The target is dual specificity protein phosphatase 23, from a jawed vertebrate.

Target sequence: MTSAQPPNFSWVAPKKLAGMAMPRMPAHYQFLLENGIQHLVSLCERKPPHHDTCPGVKLHRIKIEDFCAPSMDQIKRFLSIVEEANSKGEGVAVHCMLGFGRTGTMLACYL

Starting minibinder sequence: GKIPVKIRLDGPSDDPTTKVLLKFFIGTVREIQRHLSRRERRRKLIDKTEIYLFAFARLGLRLHVDIDGETYVLN

Predicted structure:
Amino acid sequence: MTSAQPPNFSWVAPKKLAGMAMPRMPAHYQFLLENGIQHLVSLCERKPPHHDTCPGVKLHRIKIEDFCAPSMDQIKRFLSIVEEANSKGEGVAVHCMLGFGRTGTMLACYL
Amino acid sequence: GKIPVKIRLDGPSDDPTTKVLLKFFIGTVREIQRHLSRRERRRKLIDKTEIYLFAFARLGLRLHVDIDGETYVLN
């Protein structure tokens, strides 16, 4: 099995929550599984490619317009996904296109 | 051109979470500067700065951001 670290992958809370850029190949999803991450929150308007090749990672879509702030409902949904996953010992990764703007805002809201 | 932005973080901060949060803030600033018009850059820089000011405060740190000569900081 081939795994590769996704671009800009960083744990903000080890084993609980990481930020990253959009995954681009099956190896990126394999890396998530190997690191205990079974949930991917996508903030992009486009669905991340190759997600269907790795059913062990559940995709959660919370679309946020580029350079816009998330709504309170979007933040609550994100935090709920993280809390539920972490209660089962499962990690979460959140991504946008490049892994900084929208991703960073959600990580800042988590903290 | 780009809007001058100066970033300074005060406090005892060797922990990895602080370094990661700073990475995301710096990356956000660069993304805004690269992709938005000058008018939109200033507004988006201020908005993101406010979010990160509070995030670093929750970690016990004081973030200082100077955007085009105006300093943003909590307390």

Every structure and every shift in binding described here is a computed prediction, and none has been measured.

The first mutant combines T17V, E31T, I32Y and R58F, and is inferior by the score to the starting design, which remains the template. In the template, binder Thr17, Glu31 and Arg58 all hydrogen-bond to the target's backbone: Thr17 at Val12, Glu31 at Gly101, and Arg58 at Ala108 and Leu111. Binder Ile32 rests against target Phe67. Valine and phenylalanine side chains cannot make such bonds, and threonine lacks the reach of glutamate, so lost polar contacts are a plausible cause. The mutant cannot be placed reliably on the target, however, and no single change can be blamed.

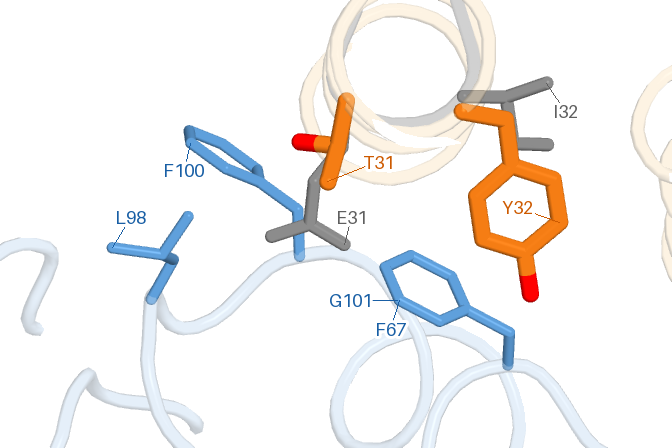
E31T and I32Y, with old side chains in gray, new ones in orange, and target Phe67, Leu98, Phe100 and Gly101 in blue. These views use one predicted model apiece and draw its polar contacts as dashes; some don't hold up in repeat predictions, and the text doesn't count them.

H35K, in the binder's first helix, is level with the template by the score and is not kept. Lysine lies against target Phe67 as histidine did, presumably using the hydrocarbon part of its side chain. Nearby, binder Glu31 shifts from target Leu98 to Phe67 and approaches the like charge of target Asp66, with no evident net effect.

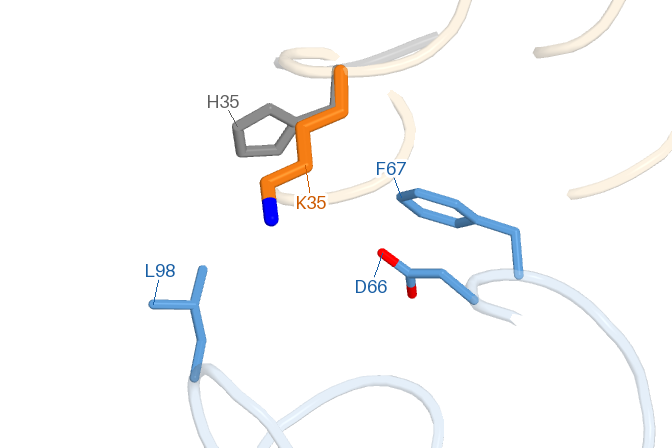
H35K beside target Asp66, Phe67 and Leu98.

The pair F24R and K48Y also ties by the score, so the template stands. Binder Phe24 occupies a site lined by target Ser10, Gly19, Gly99, Phe100, Thr103, Gly104 and Leu107. Arginine keeps part of that packing and adds hydrogen bonds to target Ser10 and the backbone of Asn8, Gly19 and Gly99. At binder position 48, tyrosine trades the lysine's hydrogen bond to target Thr105 for contact with Gly101. Binder Lys23 meanwhile lets go of target Ser10 and Phe100, so gains and losses may cancel.

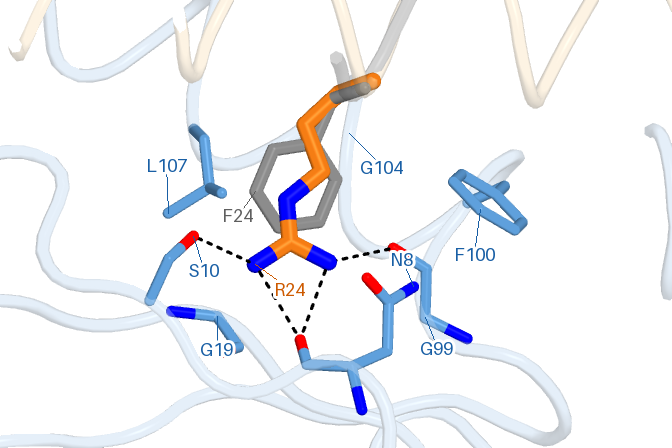
F24R among target Asn8, Ser10, Gly19, Gly99 and Leu107.

With T17I and F24V, the mutant is inferior by the score and is set aside. No dependable complex is predicted, which leaves only the old contacts to reason from. Isoleucine removes the hydroxyl of binder Thr17, a residue that hydrogen-bonds to target Val12, and valine is probably too short to span the site that binder Phe24 fills. Either could be responsible.

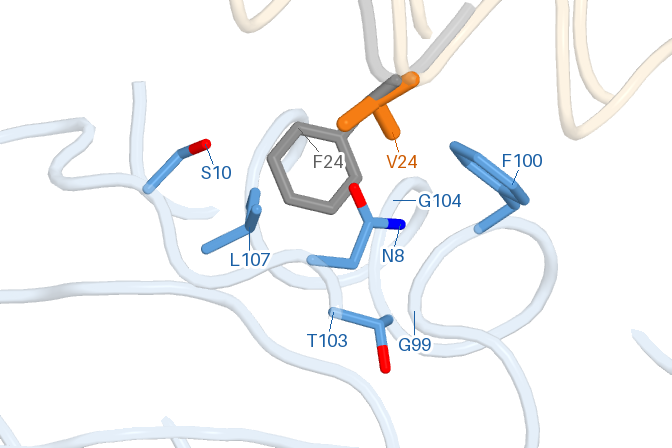
F24V with target Ser10, Phe100, Thr103, Gly104 and Leu107.

Combining T17R, G27K, L36P and I51L gives a mutant that is inferior by the score, and the template is retained. Binder Gly27 only grazes target Phe100, and binder Ile51 only grazes target Thr105 and Ala108. The other changes replace firmer contacts, those of binder Thr17 with target Val12 and Leu111 and of binder Leu36 with target Phe67. Proline may also constrain the loop at position 36, but the mutant's placement is too uncertain to identify a cause.

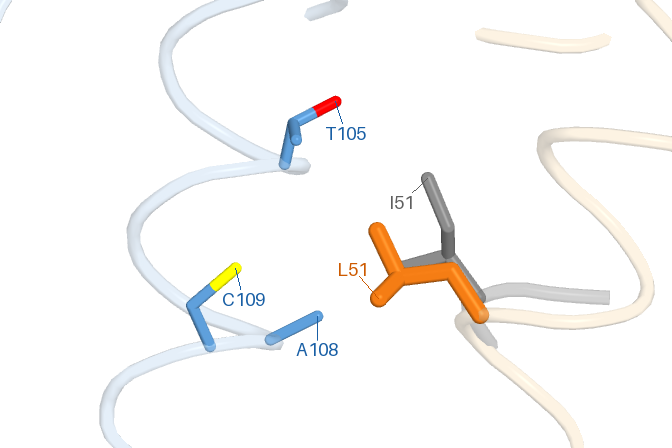
I51L near target Thr105, Ala108 and Cys109.

The mutant carrying G27N, I32M, H35K and K48Y is superior by the score and becomes the template. Binder Tyr48, in the second helix, gives up the lysine's hydrogen bond to target Thr105, but now lies against target Phe67, Cys68, Gly101 and Thr105 and bonds to the backbone of Cys68. A broad ring with a polar tip seems well suited to this mixed surface. Binder Met32 and Lys35 maintain contact with target Phe67, and binder Asn27 reaches target Phe100, while binder Glu31 loses its bond to target Gly101. Tyr48 shows the largest gain in contacts, yet it cannot be given the credit alone: K48Y brought no net benefit when paired with F24R.

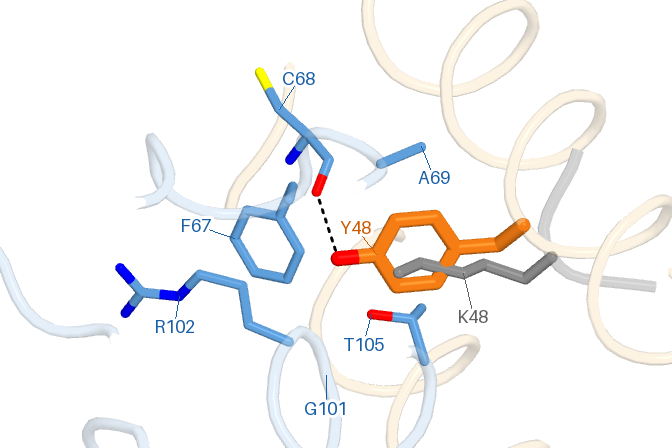
K48Y with target Phe67, Cys68, Gly101 and Thr105.

V20Y together with T28V is far inferior by the score, and neither is kept. Binder Val20 sits against target Ser10, where a much larger tyrosine may not fit. Binder Thr28 hydrogen-bonds to the backbone of target Phe100 and Gly101, and valine would keep its branched bulk there with no hydroxyl to offer. Without a trustworthy model of this complex, both explanations are conjecture.

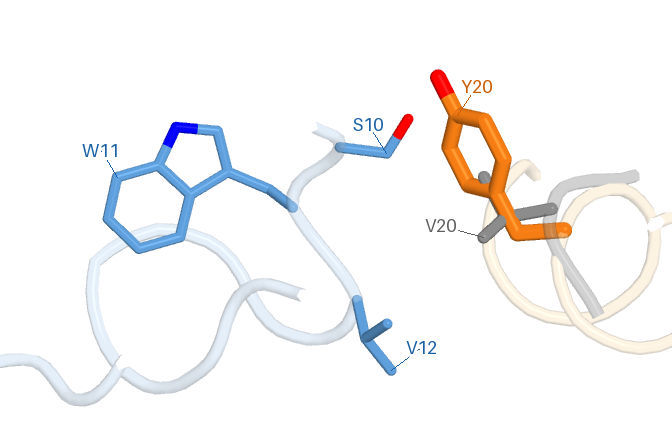
V20Y beside target Ser10, Trp11 and Val12.

F24R is next made alone, and by the score it is inferior to the template, which keeps Phe24. Arginine again bonds to target Ser10 and the backbone of Asn8, Gly19 and Gly99, while packing against Gly19, Phe100, Gly104 and Leu107. Contact with target Thr103 disappears, and binder Lys23 leaves target Phe100. Burying a charged group means stripping away its water, and in this setting the new bonds may not repay that cost.

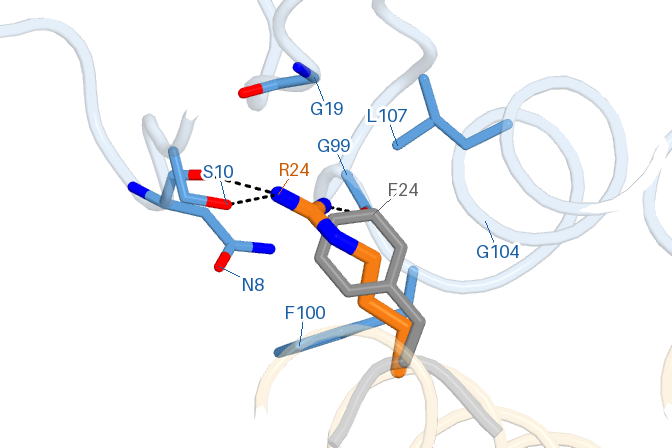
F24R with target Asn8, Ser10, Gly19, Gly99 and Phe100.

Pairing F24R with T28A yields a mutant that is superior by the score, and both changes enter the template. Binder Arg24 makes the same contacts as in the preceding mutant, so the difference between the two mutants comes from T28A. Alanine surrenders the threonine's hydrogen bonds and scarcely meets target Phe100 and Gly101. Elsewhere, binder Tyr48 moves its backbone bond from target Cys68 to Arg102, and binder Tyr52 gains contact with target Thr105. A smaller residue at position 28 may let the helices settle more comfortably around the target loop when Arg24 is present. Whether alanine would help alongside Phe24 is untested.

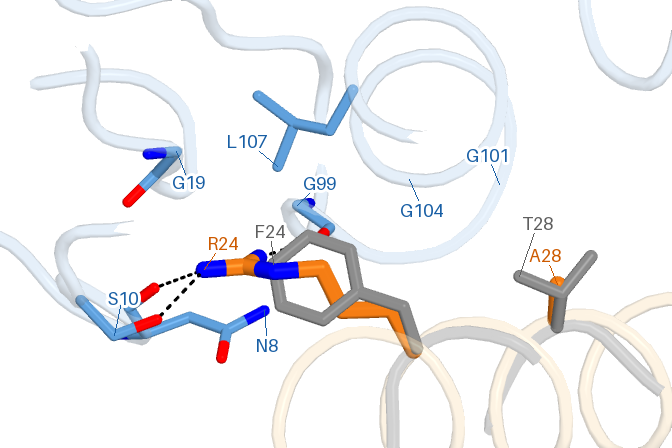
F24R and T28A with target Asn8, Ser10, Gly19, Gly99 and Gly101.

N27G restores the starting residue at this position in the first helix. It is superior by the score and is carried forward. Asparagine leaned on target Phe100, whereas glycine hardly reaches it, and no other contact changes. The contacts do not explain the gain, but the result shows that a change adopted as part of a group need not be worth keeping.

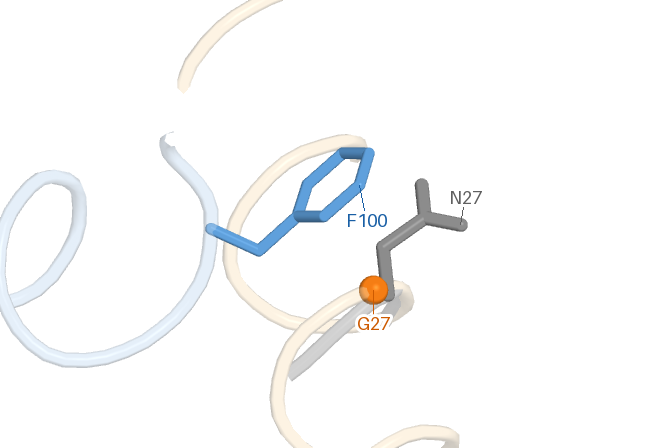
N27G next to target Phe100.

R58H, in the second helix, is far inferior by the score and is discarded. Binder Arg58 both lies against target Leu111 and hydrogen-bonds to its backbone. The shorter histidine loses the bond and nearly all the contact. Because this change is made alone, it is good evidence that the position matters, probably because only a long hydrogen-bond donor can reach that backbone.

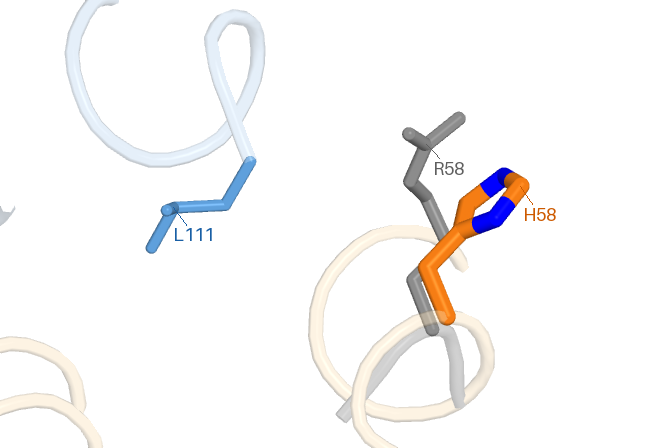
R58H next to target Leu111.

The combination of A28T, K44R, I51F and I67F is far inferior by the score, leaving the template as it is. Binder Thr28 regains a bond to the backbone of target Gly101, and binder Arg44 touches target Phe67 as lysine did. The binder's own position 67, in a strand, has no lasting contact with the target before or after. Binder Phe51 leaves target Thr105 and extends to Ala69, Pro70 and Ile75, still touching Cys109. Meanwhile binder Tyr52 loses its hold on target Thr105, and the bond from binder Tyr48 returns from target Arg102 to Cys68. This roughly undoes the rearrangement seen with T28A, suggesting that bulk at position 28 or 51 displaces the second helix, although the effects cannot be separated.

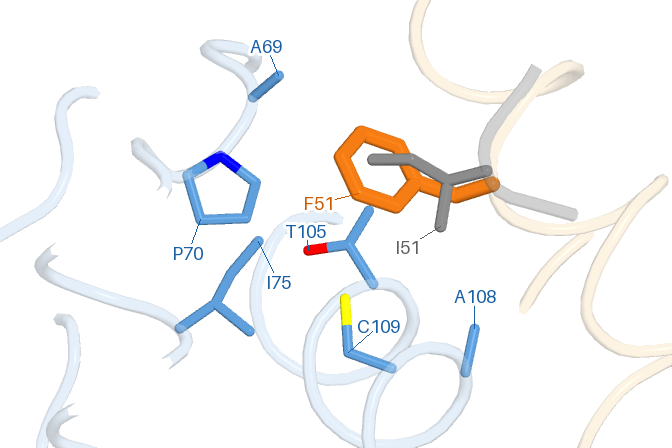
I51F among target Ala69, Pro70, Ile75, Thr105 and Cys109.

A55L with R58M is, by the score, far inferior to the template and is not adopted. Binder Ala55 sits against target Ala108, where leucine may be too large. Methionine retains much of the length of binder Arg58, but its side chain cannot donate a hydrogen bond to target Leu111. That reading agrees with R58H, though this mutant has no reliably modelled position on the target to confirm it.

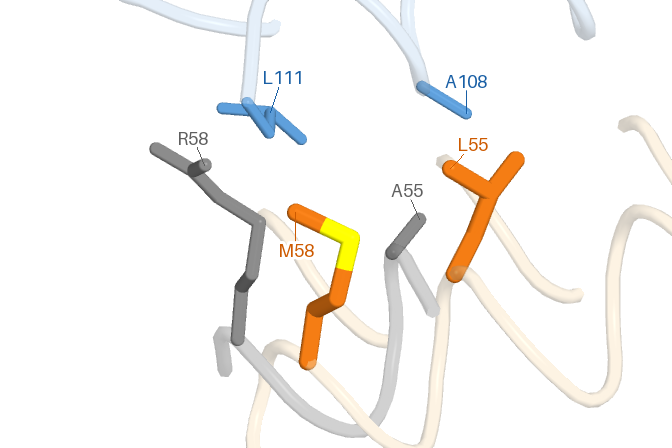
A55L and R58M with target Ala108 and Leu111.

F25L with L36V is superior by the score and becomes the template. Neither residue at binder position 25 makes a persistent contact with the target, and binder Val36 rests on target Phe67 as leucine did. Binder Tyr52 even loses its hydrogen bond and packing with target Thr105, so these are evidently dispensable. The interface offers no clear explanation; the smaller side chains may instead improve packing within the binder.

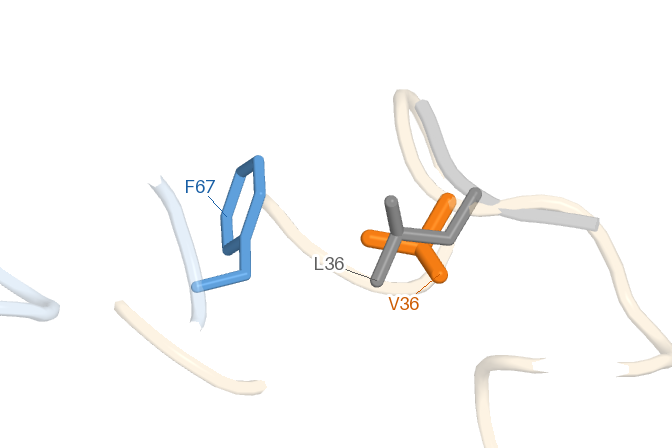
L36V beside target Phe67.

The mutant with L21W and A55S is far inferior by the score and is dropped. Binder Trp21 keeps the leucine's contacts with target Leu107, Ala108 and Leu111 and adds Val12. Binder Ser55 bonds to the backbone of target Ala108 and, along with binder Leu59, gains contact with target Leu111. But binder Thr17 loses both target Val12 and Leu111, and binder Tyr48 leaves target Cys68. The larger side chains may make their new contacts by pushing more useful ones apart.

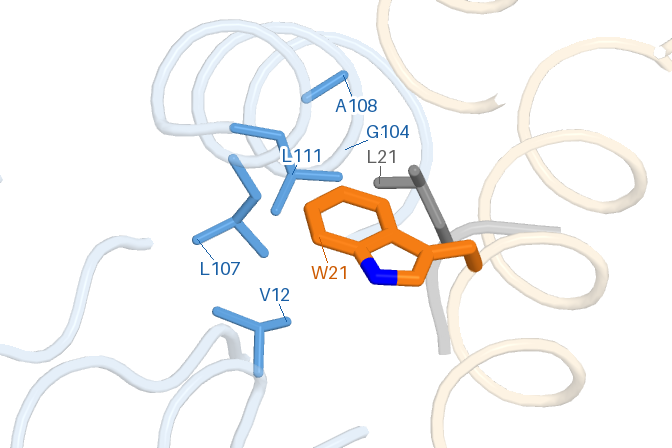
L21W among target Val12, Leu107, Ala108 and Leu111.

T17Y, in the first helix, is inferior by the score, so threonine stays. Tyrosine lies against target Val12 and Pro14 but gives up the hydrogen bond to the Val12 backbone and the contact with Leu111. A short side chain that holds its hydroxyl near the helix appears to suit this edge of the target's strand better than a large ring.

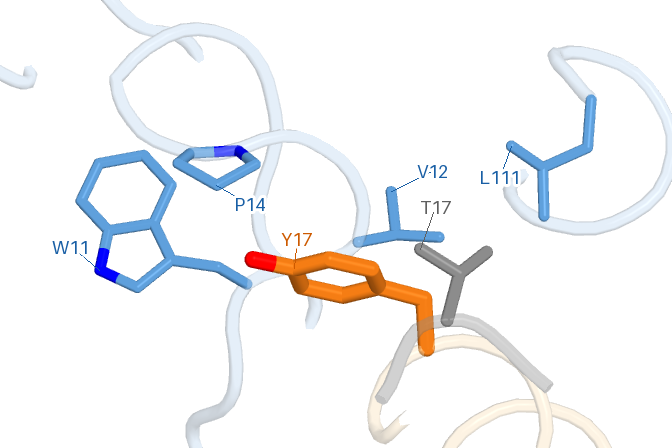
T17Y with target Trp11, Val12, Pro14 and Leu111.

The best design overall is therefore the template that carries F24R, F25L, T28A, I32M, H35K, L36V and K48Y. It is far superior to the starting design by the score, and its interface is predicted with confidence.

Final sequence: GKIPVKIRLDGPSDDPTTKVLLKRLIGAVREMQRKVSRRERRRKLIDYTEIYLFAFARLGLRLHVDIDGETYVLN

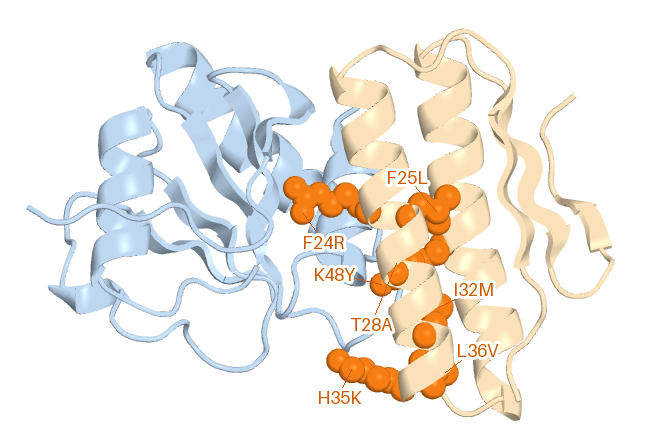
The whole final complex, with the target in pale blue, the binder in pale orange, and side chains that differ from the start as orange spheres.

The predictions favor a binder that hydrogen-bonds to this target's exposed backbone and covers the nonpolar patches around it. On the first helix, they favor a small hydroxyl-bearing residue at position 17 for target Val12, and arginine at 24 for target Asn8, Ser10, Gly19 and Gly99, provided that position 28 is as small as alanine. Glycine is preferred to asparagine at 27. On the second helix, the best design uses tyrosines at 48 and 52 to reach the backbone of target Arg102 and Gly104, and a long donor, arginine, at 58 for target Ala108 and Leu111.

For packing, the favored design surrounds target Phe67 with binder Glu31, Met32, Lys35, Val36, Lys44 and Tyr48, and meets the target helix around Ala108 with the modest nonpolar side chains of binder Leu21, Ile51 and Ala55. The predictions argue most directly against replacing binder Thr17 or Arg58. They also discourage added bulk at binder positions 20, 21, 28, 51 and 55, although that evidence comes largely from combined changes. Extra contacts that dislodge the existing backbone hydrogen bonds tend to come with weaker predicted binding.